# Side-chain replacements in a nanobody against a fern pentatricopeptide repeat protein

The surface this nanobody covers is a mostly helical face of a pentatricopeptide repeat-containing protein from Ceratopteris richardii. It runs from a cluster of acidic side chains, across a neutral stretch, to a few basic residues.

Target sequence: MVDAGQVEKAFSVFEDGKKIYKDLMMSIMIDGLGRARKFEEAMNLLKEMKNRGIQPDVVVFNSLIARLCKGGEGEEALDLYQNMASYGCKPNRITRDILNTS

Starting nanobody: QVQLVESGGGVVQAGGSLRLSCAASGSLSNISSMAWYRQAPGNVRRLVAAIDAETGAPNYEDSVRGRFTISRDNAENTVSLQMNSLKPEDTAIYYCNVRQRTGRKWRTSSSWGQGTQVTVSS

In silico complex, binder last:
Amino acid sequence: MVDAGQVEKAFSVFEDGKKIYKDLMMSIMIDGLGRARKFEEAMNLLKEMKNRGIQPDVVVFNSLIARLCKGGEGEEALDLYQNMASYGCKPNRITRDILNTS
Amino acid sequence: QVQLVESGGGVVQAGGSLRLSCAASGSLSNISSMAWYRQAPGNVRRLVAAIDAETGAPNYEDSVRGRFTISRDNAENTVSLQMNSLKPEDTAIYYCNVRQRTGRKWRTSSSWGQGTQVTVSS
């Protein structure tokens, strides 16, 4: 018989594992959407990660920013860069290099 | 249409401080972010600091982190940059930037000031 405290701990571990899996899947989907030039969909998914408390990796941002620049969406790339902190993500040297060569 | 007027630039000795201010006027709805950029002679314009309009979250270039502080006045039309421990490499024209959403939630555009010179002497 599992008491209420043990059940709560089990749900916490299960939810953590489910969250990690969803984080990876959302990042893969954002990259795929950016590759397909479906930028509005990629941006919506990025906002969904933020709404769920999922902090995207800087690699996800760098990939999307680069694809936005190449796709003629430079203003949106700058907007994303300027607001990375609101997603809990800090730009790195690669982020800045992408914007400086665009 | 948005108009941005920078002030507070000047000449200061290394180690000194300056406070830049940017007064924004005009159509200020749907602001996504406010920022400061700088351009040194012979170089491209680069982000120094930005502040998210909804969350207030700041974003700083690594070389200014801990020395510079971006803030937005609660009277809502001014963004400021407090610059401490200034170095000769901070010498540049500093530009104010306001970014606004222009229709669809993910699309934006920029408005720019005319720039203010900051010169840090050794």

Numbering is sequential along each chain and follows no antibody scheme. The target's acidic residues here are E40, E73, E75, E76 and D79. The neutral stretch includes L78, Y81, Q82, N83, A85 and S86, and the basic residues are K50, K90 and R96.

Every statement about binding comes from a prediction, and the structures too are computed rather than measured. Each candidate is built on the current lead, meaning the best design so far, and compared with it. The first lead is the starting nanobody, which cannot be placed on the target with confidence.

1. The first replacement is W to R at position 106, in the binder's CDR3 loop, where the tryptophan has no known partners. The prediction for this candidate is that binding is down. Arginine might seem suited to an acidic surface, but no reliable pose emerges to explain the result, and the starting design stays.

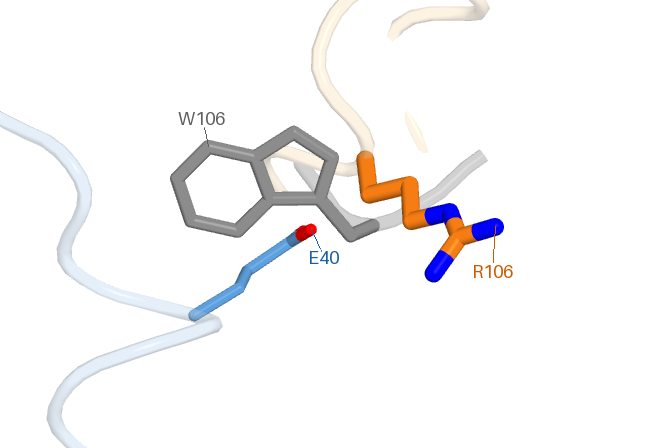
W to R at position 106 near target E40, with the old binder laid onto the new pose, the old side chain gray, the new one orange and the target blue. Dashes in these pictures mark polar contacts in a single prediction; some don't hold up in repeat predictions, and the text doesn't count them.

2. Next is S to D at position 32, which puts a negative charge in CDR1 in place of a serine with unknown contacts. In silico, affinity declines relative to the current lead. The placement remains uncertain, so contacts offer no reason, and the serine is kept.

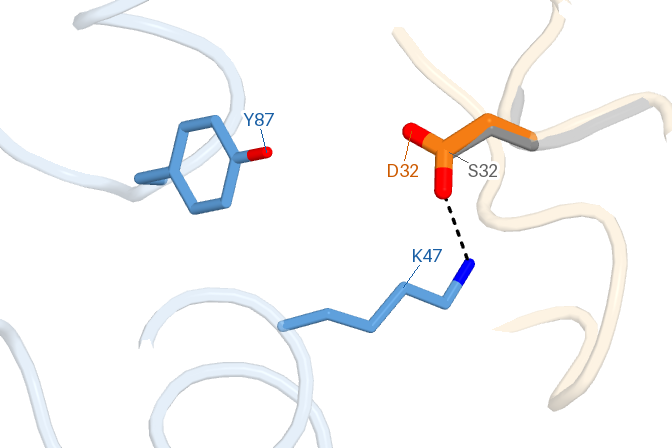
S to D at position 32 near target K47 and Y87, with the old binder laid onto the new pose.

3. This candidate combines S to Y at position 32 in CDR1 with R to E at position 104 and W to R at position 106 in CDR3. None of the old residues has assignable contacts. Versus the current lead, it is predicted to be the weaker binder. It has no dependable pose, the blame cannot be divided among the three, and all are dropped.

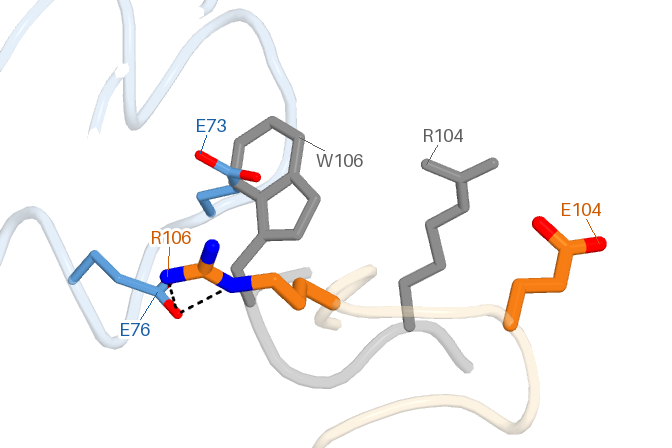
W to R at position 106 and R to E at position 104 near target E73 and E76, with the old binder laid onto the new pose.

4. In CDR2, T to D at position 55 exchanges a threonine of unknown role for an acid. With it, the modelled affinity rises. The nanobody now takes a credible pose, in which its D55 hydrogen bonds to target S86. A short side chain that readily accepts hydrogen bonds may help anchor this loop. The candidate becomes the current lead.

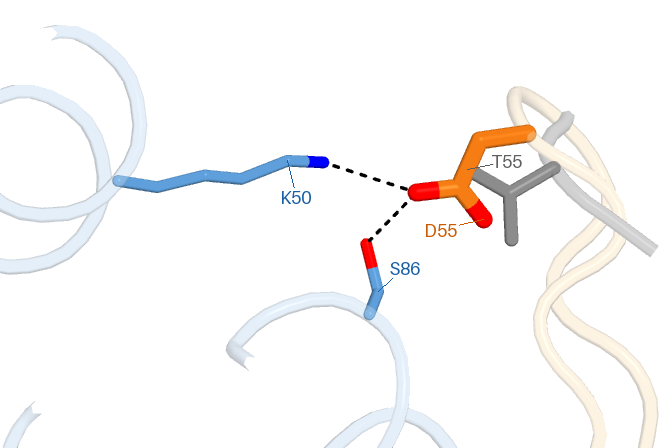
T to D at position 55, with target K50 and S86.

5. The replacement T to H at position 108 alters a CDR3 residue that rests against target D79 and hydrogen bonds through its backbone to target E76. Predicted binding goes down. The pose becomes uncertain, perhaps because a ring is too bulky where the binder's backbone runs so near the helix. Threonine stays.

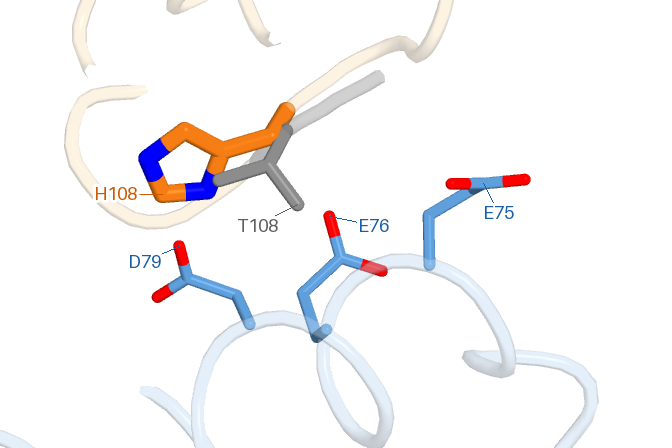
T to H at position 108, with target E75, E76 and D79.

6. In the current lead, CDR1 residue S32 hydrogen bonds to target D79 and N83, and this candidate makes S to F at position 32. The computed change in binding is a large decrease. No trustworthy pose remains. Phenylalanine cannot make the hydroxyl's bonds and probably crowds a polar spot, so it is discarded.

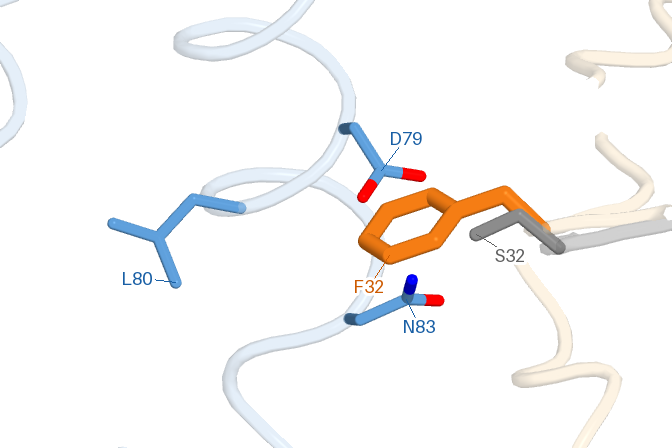
S to F at position 32, laid onto the earlier pose, with target D79, L80 and N83.

7. With T to R at position 108, a long cation replaces the threonine that contacts target E76 and D79. The computed call is that binding is down. The arginine's contacts cannot be assigned, but a complementary charge is apparently not enough here, and size may matter more. The lead is unchanged.

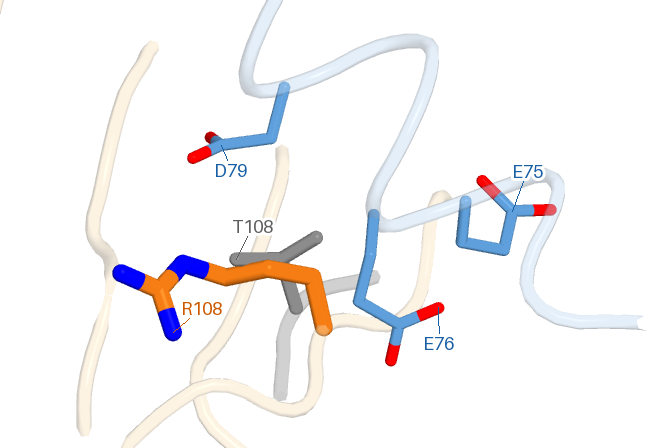
T to R at position 108, with target E75, E76 and D79.

8. The replacement S for arginine, R to S at position 99, shortens a CDR3 side chain that lies along target E75, L78, D79 and Q82. The arginine also forms a salt bridge with E75 and hydrogen bonds to its backbone. In silico, affinity declines sharply. The model no longer settles on a pose, plausibly because serine is too short to cover this part of the helix, and the replacement is dropped.

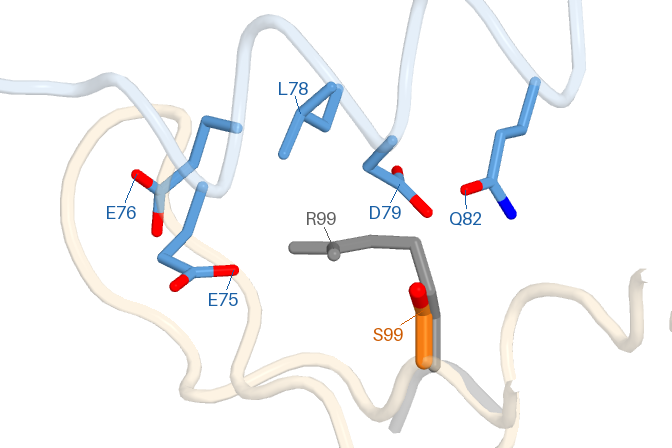
R to S at position 99, laid onto the earlier pose, with target E75, E76, L78, D79 and Q82.

9. In CDR2, D to A at position 52 removes a carboxylate from a residue that sits against target S86. Versus the current lead, this candidate is predicted to be much the stronger binder. The alanine only grazes target N83 and S86, while binder E54 gains a salt bridge with target K50. Burying a charge without a partner is costly, so removing it may let the loop settle better. This is the new lead, carrying A52 and D55.

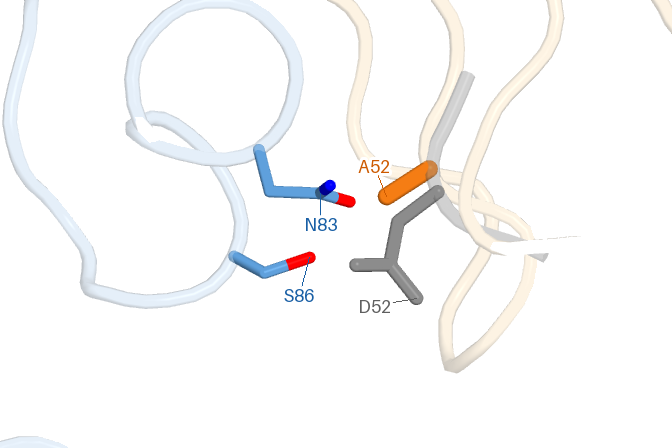
D to A at position 52, with target N83 and S86.

10. On this new background comes S to F at position 32 again, with the serine still bonded to target D79 and N83. The expected affinity falls steeply. The pose is again unreliable, which suggests that the need for a small polar residue persists despite the change in CDR2. Serine stays.

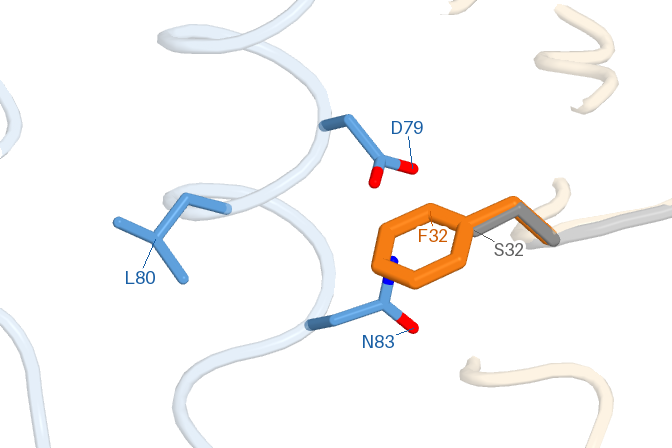
S to F at position 32, overlaid on the earlier pose beside target D79, L80 and N83.

11. Also repeated is T to H at position 108. The threonine now hydrogen bonds to the backbone of target E75, in addition to its contacts with E76 and D79. Modelled binding goes down a long way. Histidine keeps the latter contacts and adds a hydrogen bond to E76, but loses the bond to E75. Salt bridges from binder D55 to target K50 and from binder R107 to target E76 also disappear. The larger ring probably shifts the whole binder, and it is not kept.

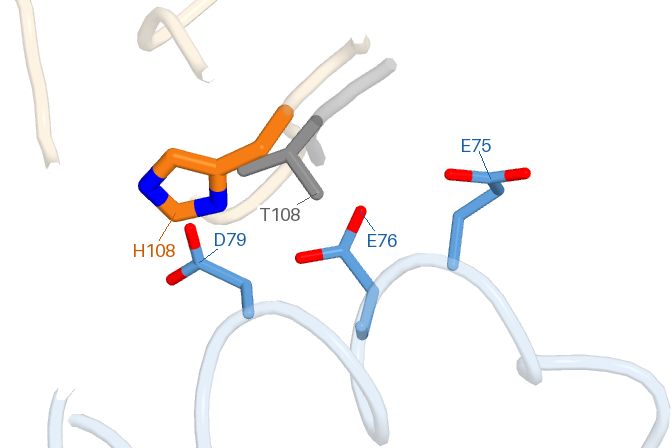
T to H at position 108, beside target E75, E76 and D79.

12. Three replacements come together: E to R at position 54 in CDR2, and N to G at position 97 and S to D at position 110 in CDR3. In the lead, E54 pairs with target K50, N97 hydrogen bonds to target Q82, and S110 brushes target E75. The predicted change in binding is a large decrease. No firm pose survives. Like charges facing K50 and E75, or the missing amide at Q82, could each be responsible, and none of the three is carried forward.

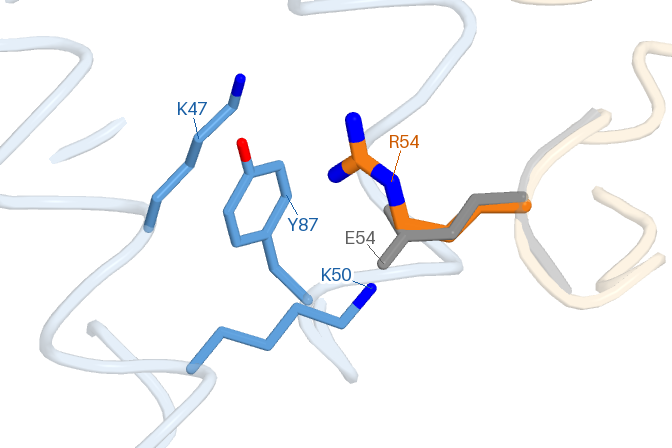
E to R at position 54, laid onto the earlier pose, with target K47, K50 and Y87.

13. This candidate changes CDR3 by R to M at position 99, T to S at position 108 and S to K at position 109. The arginine spans target E75 to Q82, the threonine meets target E75, E76 and D79, and the serine hardly reaches E75. The prediction is that binding is up. Binder M99 gives up the salt bridge but still lies against target L78 and D79. Binder S108 fits against the same three acids, keeps its backbone bond to E76 and adds a hydrogen bond to D79, while K109 remains peripheral. Elsewhere, binder D62 trades target R96 for K90, binder R101 pairs with target D79, and the backbone of binder S110 bonds to target E75, though binder N59 loses its bond to the backbone of target Y81. No single replacement can take the credit, but methionine's fit suggests that length matters more than charge at position 99. All three enter the current lead.

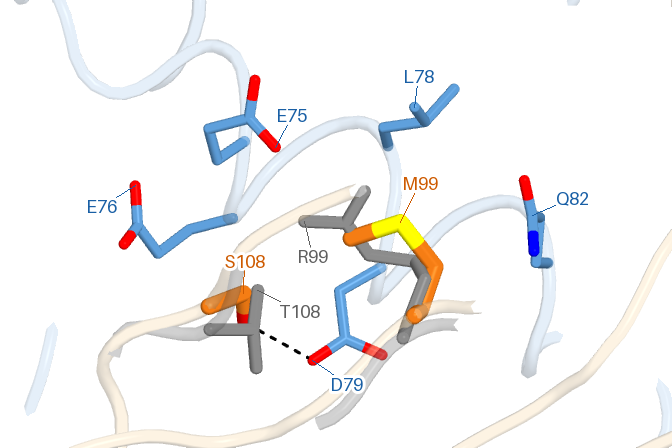
R to M at position 99 and T to S at position 108, with target E75, E76, L78, D79 and Q82.

14. The replacement D to N at position 55 neutralizes a CDR2 residue that now forms a salt bridge with target K50, besides touching and hydrogen bonding to target S86. In silico, affinity is on par with the current lead. Asparagine loses the bridge but stays against S86 and bonds to its backbone. Binder A57 also gains contact with S86, and binder D62 regains target R96. The charge seems dispensable, or else these gains offset its loss. The lead keeps D55.

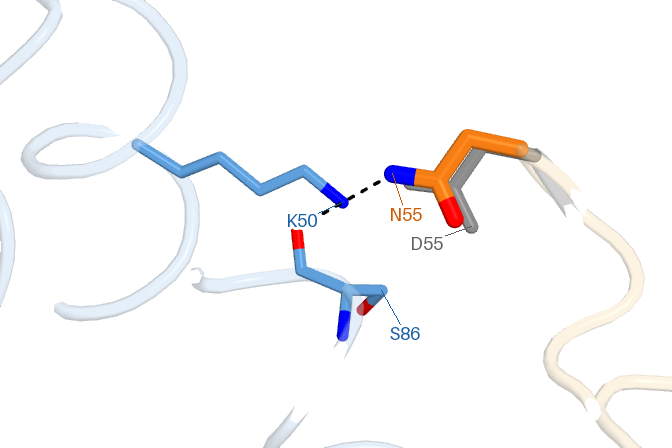
D to N at position 55, with target K50 and S86.

15. Further along CDR2, P to A at position 58 replaces a proline that only skims target A85. This candidate is predicted to be an equally good binder. Alanine's contact is just as light, and neighbouring binder N59 comes to rest on A85. The proline ring appears to matter little, but with no gain the lead stands.

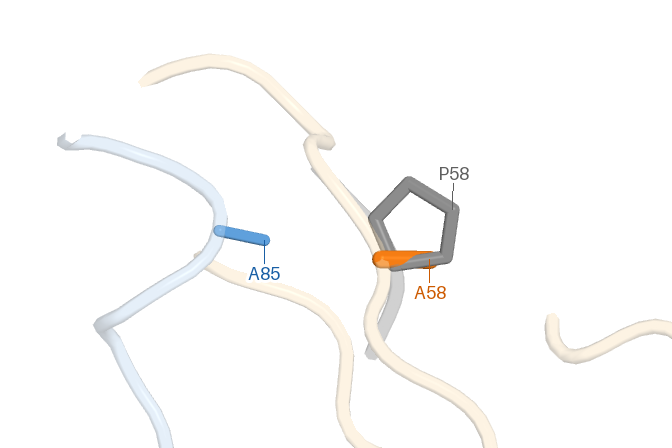
P to A at position 58, with target A85.

16. In CDR3, R to E at position 107 reverses the charge of a residue that forms a salt bridge with target E73. The computed affinity stays where it was. Glutamate makes only a glancing contact with target E76, and binder W106 loses its packing against target E40. The contacts do not explain why these losses are tolerated, although salt bridges exposed to water often contribute little. The lead retains R107.

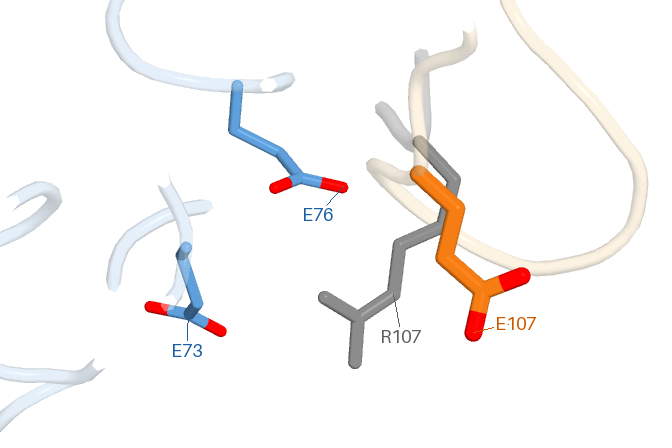
R to E at position 107, with target E73 and E76.

17. This candidate joins S to T at position 33 in CDR1 with D to F at position 55 and N to H at position 59 in CDR2. Beforehand, S33 bonds to target Q82, D55 engages target K50 and S86, and N59 leans on target P91. Predicted binding goes down. Binder T33 and H59 keep their partners, but F55 loses S86 and scarcely meets K50. Binder V44, A50 and A57 lose their packing on target N100, Q82 and A85 respectively, while binder W106 gains target M43. The missing polar group at position 55 is a likely cause, though it is not isolated. The candidate is set aside.

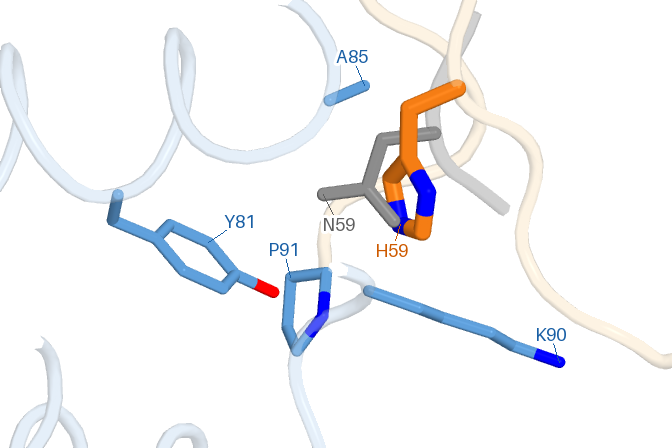
N to H at position 59, with target Y81, A85, K90 and P91.

18. With S to E at position 108, a longer, acidic side chain replaces the CDR3 serine that nestles among target E75, E76 and D79 and hydrogen bonds to the latter two. The modelled change in binding is a large decrease. The binder can no longer be placed reliably. Glutamate probably adds charge repulsion to the crowding inferred for histidine and arginine, and serine stays.

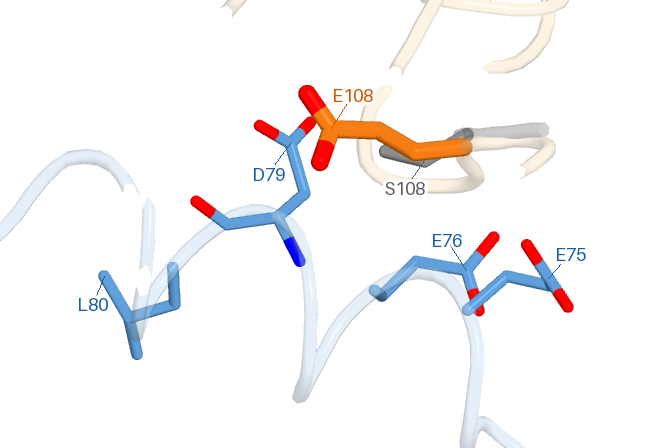
S to E at position 108, laid onto the earlier pose, with target E75, E76, D79 and L80.

The best design overall is candidate 13, which is predicted to bind far better than the start. It carries D to A at position 52, T to D at position 55, R to M at position 99, T to S at position 108 and S to K at position 109.

Final sequence: QVQLVESGGGVVQAGGSLRLSCAASGSLSNISSMAWYRQAPGNVRRLVAAIAAEDGAPNYEDSVRGRFTISRDNAENTVSLQMNSLKPEDTAIYYCNVMQRTGRKWRSKSSWGQGTQVTVSS

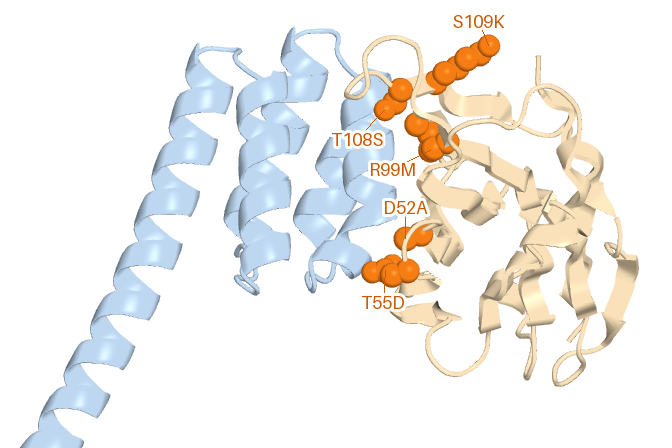
The whole final complex, with the target pale blue, the binder pale orange and the side chains that differ from the start as orange spheres.

Against the target's acidic cluster, the predictions favor close fit and hydrogen bonds. That means serine at binder position 32, serine or threonine at 108, and a long side chain such as methionine or arginine at 99 to cover target L78 and D79. In the final model, binder R101 also pairs with D79, and binder W106 lies across target F39, E40, E73 and E76. In the neutral stretch, target Q82 hydrogen bonds with binder S33, Y37 and N97, although none of these is tested alone.

Near target S86 and K50, the predictions favor a small uncharged residue at binder position 52 and a short hydrogen-bonding one, aspartate or asparagine, at 55, with E54 available to pair with the lysine. Binder positions 58 and 107 look tolerant. The changes to avoid are bulky or charged side chains at 32 and 108, a very short one at 99, and an acid at 52, and probably also an aromatic ring at 55.